User: An isoleucine on a target helix, with both antibody chains resting against it, marks this site on an RNA-binding protein from the Bacteroidota/Chlorobiota group.

The target sequence is: MIHYIIDGNNLIGKITSLNSLPDKQMARHKLSLMLERYFQKKKVKVSLHFDGFENEPIKVSGIKIHYSQNRSADEVIKKEIETINNRNSVYVISSDIEIISFAKVCGCKVLKSEEFYKLTINQNKQEEEKPSNFDTDEFKRLFGIE

The starting antibody Fv is: VH: QVQLQESGPGLVKPSETLSLTCTVSGFSVGKHMLHWVRQAPGKGLEWLGVIYGRGNIEYNTPFTSRLTISVDTSKNQFSLKLSSVTAADTAVYYCARFRSRSGLHWGQGTLVTVSS VL: EIVLTQSPDFQSVTPKEKVTITCRASQSVDDNLHWYQQKPDQSPKLLIKHASTLHSGIPSRFSGSGSGTDFTLTINSLEAEDAATYYCQQSYTEKFTFGQGTKLEIK

Predicted starting complex, target first:
Amino acid sequence: MIHYIIDGNNLIGKITSLNSLPDKQMARHKLSLMLERYFQKKKVKVSLHFDGFENEPIKVSGIKIHYSQNRSADEVIKKEIETINNRNSVYVISSDIEIISFAKVCGCKVLKSEEFYKLTINQNKQEEEKPSNFDTDEFKRLFGIE
Amino acid sequence: QVQLQESGPGLVKPSETLSLTCTVSGFSVGKHMLHWVRQAPGKGLEWLGVIYGRGNIEYNTPFTSRLTISVDTSKNQFSLKLSSVTAADTAVYYCARFRSRSGLHWGQGTLVTVSS
Amino acid sequence: EIVLTQSPDFQSVTPKEKVTITCRASQSVDDNLHWYQQKPDQSPKLLIKHASTLHSGIPSRFSGSGSGTDFTLTINSLEAEDAATYYCQQSYTEKFTFGQGTKLEIK
């Protein structure tokens, strides 16, 4: 099973609409919802890391959220990587050069935050450009389902 | 406590190979971004290269044909070799570790003079 | 290669005055721009990290600003001990670069 380890604050920093928000808790929540939508039909493990403390709980499915509390998210991310046995199935999402270099040394795959964000945009646009504008009543008439 | 210390010959003859070692304490060389930077007398800082892990190396473009950076995890050291030196390679050579929260942490530097 | 160009190369200043040093990157480095101070015969010392974050133990008269390509280091009331050479450095890529340096002297 592929495991994504996401540097949440770094990723927020690469998303202009989130980084510009005055309320950091709102940025965390919006990112978490975006990632929930992106990963909802993927059979993967997702760890999302934020700097600081949990102020308000964020309720999302398929994502385990970690808060660094009195440590840095960098330290918590590195510790998570070190506990994993099958590191060649791990994707680390960050543009922080220290985290990138650590992940590579440990045998993880890496995607820069801005590159990962572009993938999430492209997937969402494809889903919007192929709307499920399906007329249920017309389908029932065509296939004899009343 | 994190410390980095450069060592090597202070004098190297033209056309020979300059060889330096950085001995570190307080962290593992194999798990960090480790840099070489030099400074010619009266001049600015010149980045030479970085190593992270055994195979993740980047060099400053003018040095790609002459420069080798390597790590020895058993001795907790990393090294620089610069071949075919000239007087232009006379400089103070620094080793350093990069951390996102503290930038470059520098060794004390060692002067290498290239002279006949 | 990301080129960092500092201005000015040299400045002679009177104590207590405000000093401004600029660093211009040839392409965006986001906030991955750091400032170092180097005194004669010493290793460089970190002042400002990530464009604007004051490093621990650095006096509050130092400040940094900017993002993308244009960055500024400010010394808001120069002290005699601030006579030094100042460098910007980018960590946007694994290939680090430094500005050419700005030397400050006291009149």

How do they meet?

Advisor: That residue is target Ile97, touched by heavy-chain Met33 and Phe98 and light-chain Glu94. Around it, the antibody forms salt bridges with target Lys14, Glu82, Glu98 and Lys104. Numbering runs sequentially along each chain, without an antibody scheme. All structures and effects here are model predictions, untested by experiment.

User: What does heavy-chain Met33 to Lys do?

Advisor: The variant is predicted to bind far more weakly. Methionine lies against target Ile97 and Ser101, whereas lysine yields no reliable pose. Burying a charge beside isoleucine is probably costly.

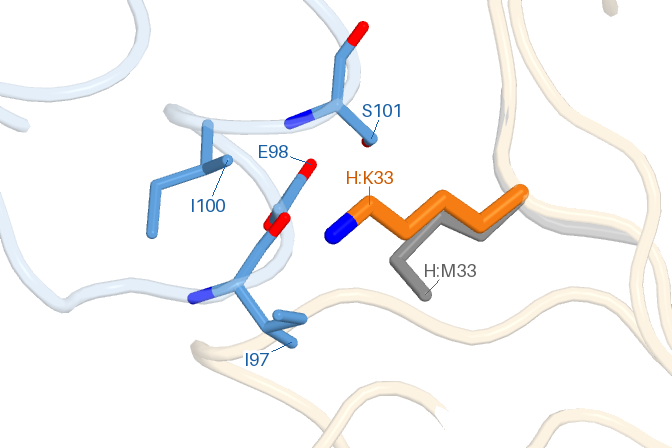
Heavy-chain Met33 to Lys, overlaid on the earlier pose, with the old side chain gray, the new one orange, and target Ile97, Glu98, Ile100 and Ser101 blue. Each close-up shows one of several predicted models, with close polar atoms joined by dashes; only those that persist from model to model count as bonds in the text.

User: And light-chain Asp30 to Glu?

Advisor: Predicted affinity is about the same, so the start remains the current lead. Both acids pair with target Lys14. The longer glutamate also approaches the like charge of target Glu114, while heavy-chain Asn56 gains contact with target Val105.

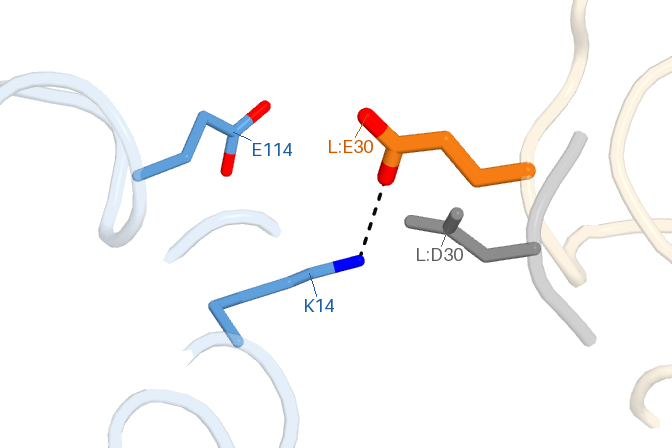
Light-chain Asp30 to Glu, with target Lys14 and Glu114.

User: What about heavy-chain Arg99 to Lys?

Advisor: Predicted affinity hardly moves, and arginine stays. Either side chain rests against target Glu98 and forms a salt bridge with it, despite the nearby positive charge of target Lys78.

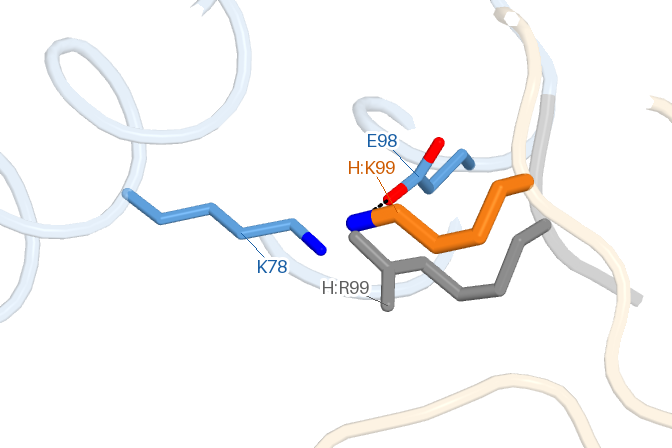
Heavy-chain Arg99 to Lys, with target Lys78 and Glu98.

User: How does heavy-chain Lys31 to Arg fare?

Advisor: It is predicted to bind more tightly and becomes the current lead. Arginine keeps the salt bridge to target Glu82, and its backbone adds a hydrogen bond to target Lys78. Its broad guanidinium group may suit this charged patch better.

Elsewhere, heavy-chain Asn56 meets target Val105, heavy-chain Arg99 pairs with target Asp74, and light-chain Glu94 bonds to target Ser101, while heavy-chain Ser100 loses its side-chain bond to target Glu98. The benefit may therefore be spread across the interface.

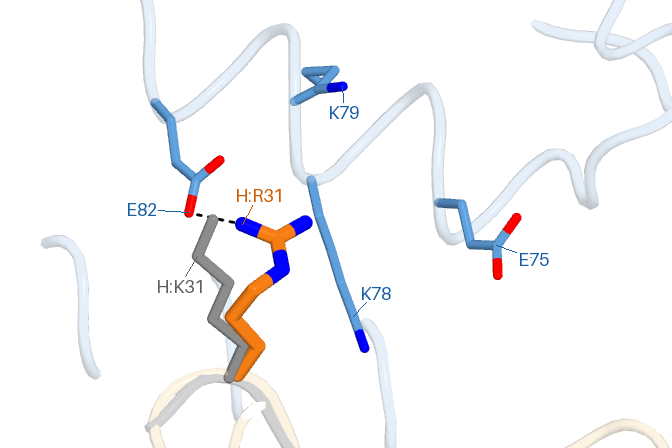
Heavy-chain Lys31 to Arg, with the old binder overlaid on the new pose beside target Glu75, Lys78, Lys79 and Glu82.

User: What happens with heavy-chain Met33 to Thr?

Advisor: Predicted affinity decreases sharply. The packing against target Ile97 and Ser101 gives way to an uncertain pose. Short, branched and polar, threonine probably cannot fill the space methionine occupies.

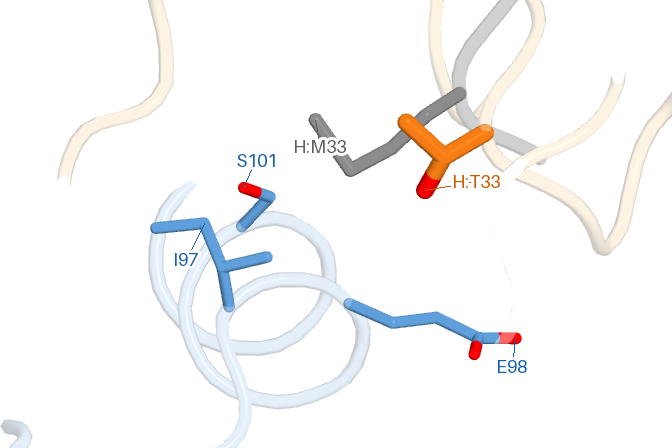
Heavy-chain Met33 to Thr, with target Ile97, Glu98 and Ser101.

User: And heavy-chain Met33 to Gln?

Advisor: This too is predicted to bind far more weakly, with no dependable placement against target Ile97 and Ser101. Glutamine is uncharged and close to methionine in length, so its result suggests that the position needs nonpolar character as well as reach. Methionine stays.

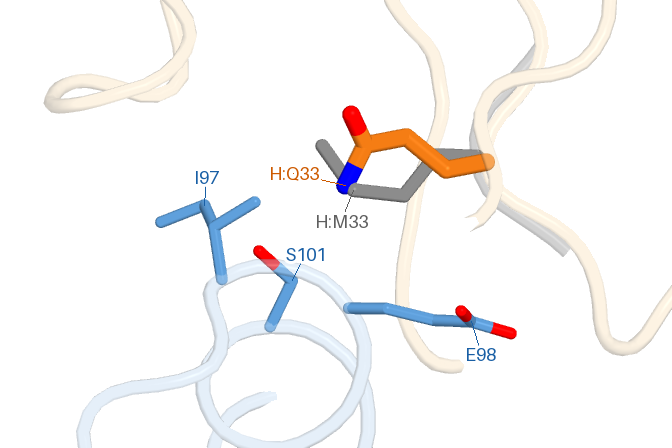
Heavy-chain Met33 to Gln, overlaid on the earlier pose, with target Ile97, Glu98 and Ser101.

User: The next step is light-chain Tyr92 to Phe. What follows?

Advisor: Predicted affinity is essentially unchanged, and the mutation is not kept. Either ring only grazes target Ile97 and Lys112, so the hydroxyl appears to contribute little.

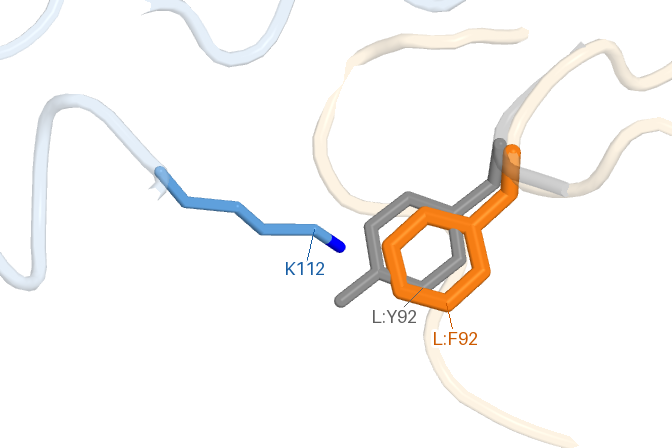
Light-chain Tyr92 to Phe, with target Lys112.

User: What about light-chain Asp31 to Asn?

Advisor: Predicted affinity increases, and the mutation joins heavy-chain Arg31 in the current lead. It removes a negative charge while preserving shape. Both residues merely brush target Lys14, and light-chain Glu94 loses its salt bridge to target Lys104, so the contacts do not explain the gain.

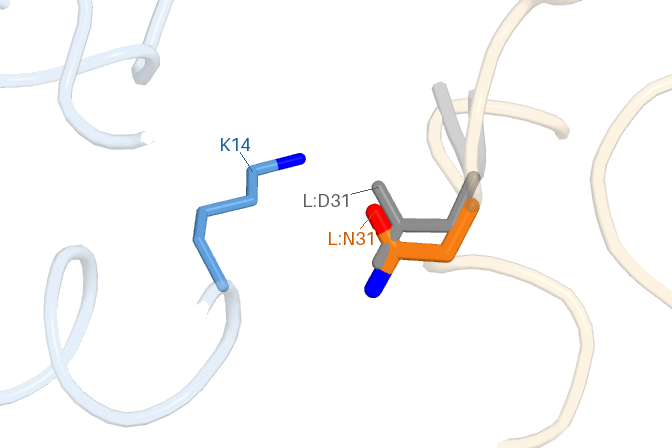
Light-chain Asp31 to Asn, with target Lys14.

User: What does heavy-chain Arg99 to Asn do?

Advisor: It is predicted to bind much more weakly and is set aside. In the current lead, arginine forms salt bridges with target Glu75 and Glu98. Asparagine scarcely reaches the latter, and heavy-chain Asn56 loses contact with target Val105. Since lysine is tolerated, a long, positive side chain seems to be what matters.

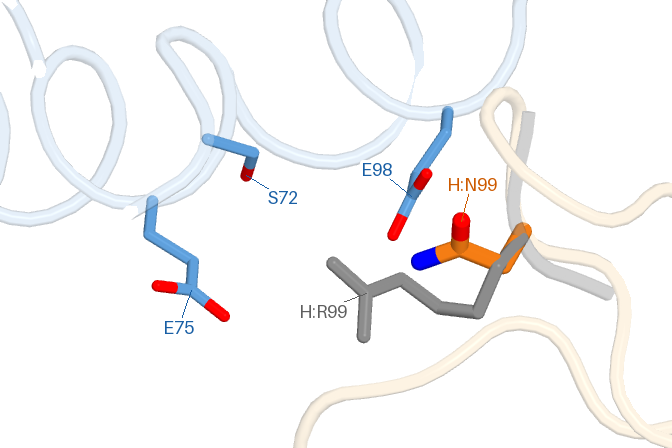
Heavy-chain Arg99 to Asn, with target Ser72, Glu75 and Glu98.

User: And heavy-chain Tyr52 to Trp?

Advisor: Predicted affinity decreases, so the current lead stands. Tyrosine sits against target Ser101 and Phe102. Tryptophan touches target Ser101 and Val105 and hydrogen-bonds to that serine's backbone. However, heavy-chain Asn56 loses target Val105, and light-chain Glu94 trades its bond to target Ser101 for a salt bridge to target Lys104. The larger ring may unsettle its neighbours.

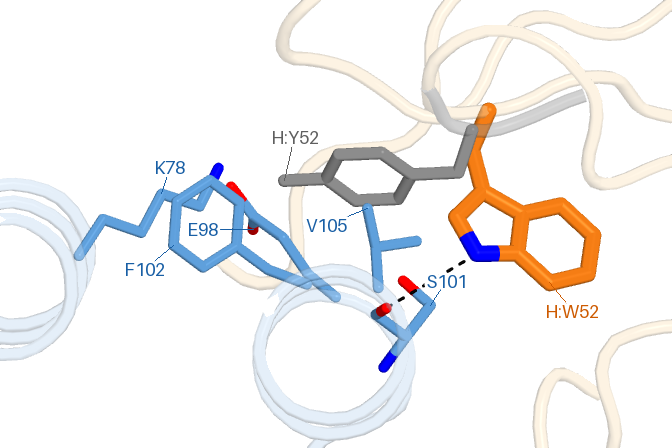
Heavy-chain Tyr52 to Trp, with target Ser101, Phe102 and Val105.

User: How about heavy-chain Ser100 to Lys?

Advisor: This step brings a large decrease in predicted affinity, and serine is retained. It hydrogen-bonds to target Asp96 and, through its backbone, to target Glu98. The lysine variant has no trustworthy pose. Although nearby acids might attract it, lysine is probably too long for this close fit.

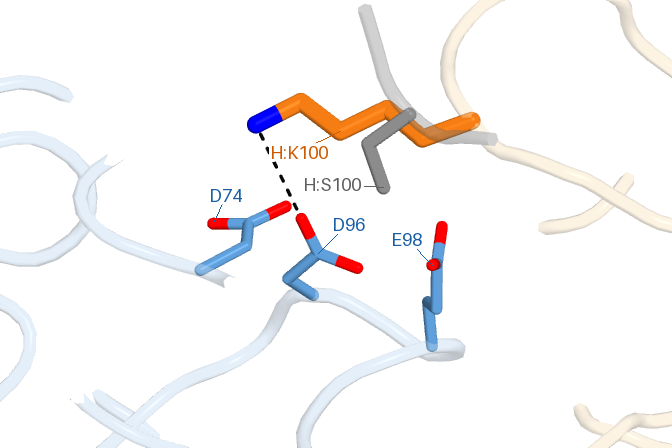
Heavy-chain Ser100 to Lys, with target Asp74, Asp96 and Glu98.

User: What comes of heavy-chain Arg101 to Ser?

Advisor: Predicted affinity stays roughly level, and the current lead is unchanged. Arginine only skims target Ser72, and serine makes no lasting contact, so there seems to be little to lose.

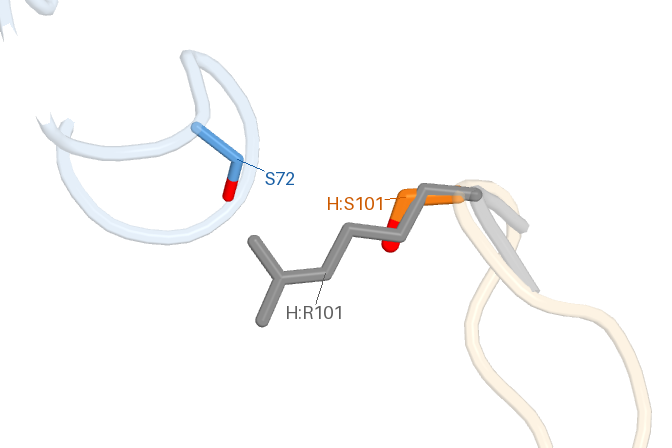
Heavy-chain Arg101 to Ser, with target Ser72.

User: And heavy-chain Tyr52 to Met?

Advisor: This variant is predicted to bind more tightly and becomes the current lead. Methionine keeps the contacts with target Ser101 and Phe102 and adds target Val105, although light-chain Glu94 loses its bond to target Ser101. A flexible, nonpolar chain may follow this helix surface better than either rigid ring.

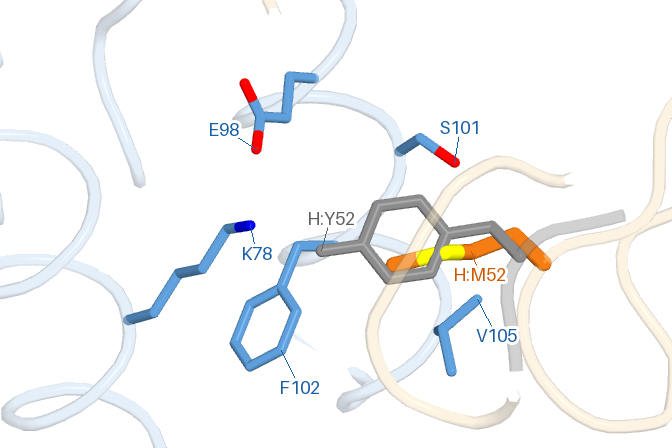
Heavy-chain Tyr52 to Met, with target Ser101, Phe102 and Val105.

User: What does heavy-chain Arg99 to Lys do in this background?

Advisor: Again, predicted affinity is about the same, and arginine stays. Lysine preserves the packing and salt bridge with target Glu98 and remains near target Lys78.

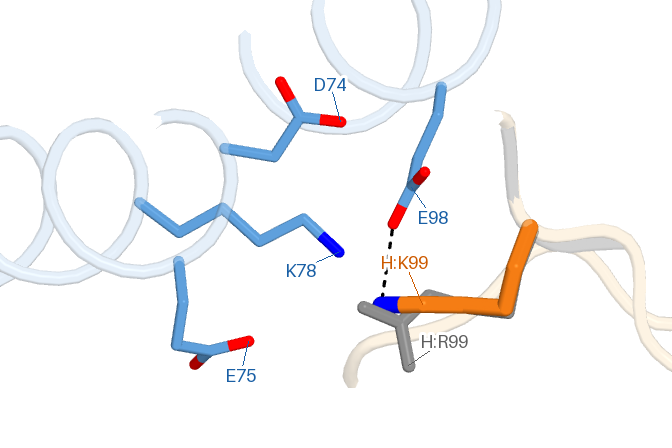
Heavy-chain Arg99 to Lys, with target Asp74, Glu75, Lys78 and Glu98.

User: Which design comes out best overall?

Advisor: The one combining heavy-chain Lys31 to Arg, heavy-chain Tyr52 to Met and light-chain Asp31 to Asn. It is predicted to bind far more tightly than the start, with a confidently modelled interface.

Its sequence is: VH: QVQLQESGPGLVKPSETLSLTCTVSGFSVGRHMLHWVRQAPGKGLEWLGVIMGRGNIEYNTPFTSRLTISVDTSKNQFSLKLSSVTAADTAVYYCARFRSRSGLHWGQGTLVTVSS VL: EIVLTQSPDFQSVTPKEKVTITCRASQSVDNNLHWYQQKPDQSPKLLIKHASTLHSGIPSRFSGSGSGTDFTLTINSLEAEDAATYYCQQSYTEKFTFGQGTKLEIK

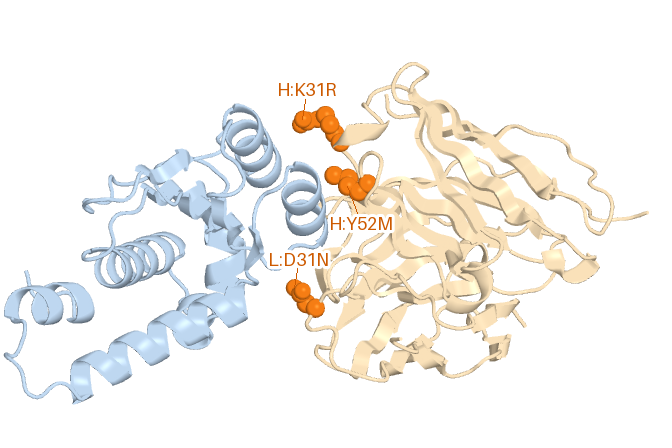
The whole final complex, with the target pale blue, the binder pale orange, and side chains that differ from the start as orange spheres.

User: So what does this target want from a binder?

Advisor: The predictions favor nonpolar packing on the helix bearing target Ile97, Ser101, Phe102 and Val105, supplied by heavy-chain Met33 and Met52. Heavy-chain Asn56 and Phe98 and light-chain Glu94 also touch it, though no mutation probes them.

Around that core, they favor arginine or lysine at heavy-chain position 99 for target Glu98, the small heavy-chain Ser100 for target Asp96, and heavy-chain Arg31 for target Glu82. Either acid serves at light-chain position 30 opposite target Lys14, and light-chain Asn31 is preferred for unclear reasons.

In the heavy chain, the predictions argue against polar or charged replacements at 33, tryptophan at 52, a short neutral side chain at 99, and lysine at 100.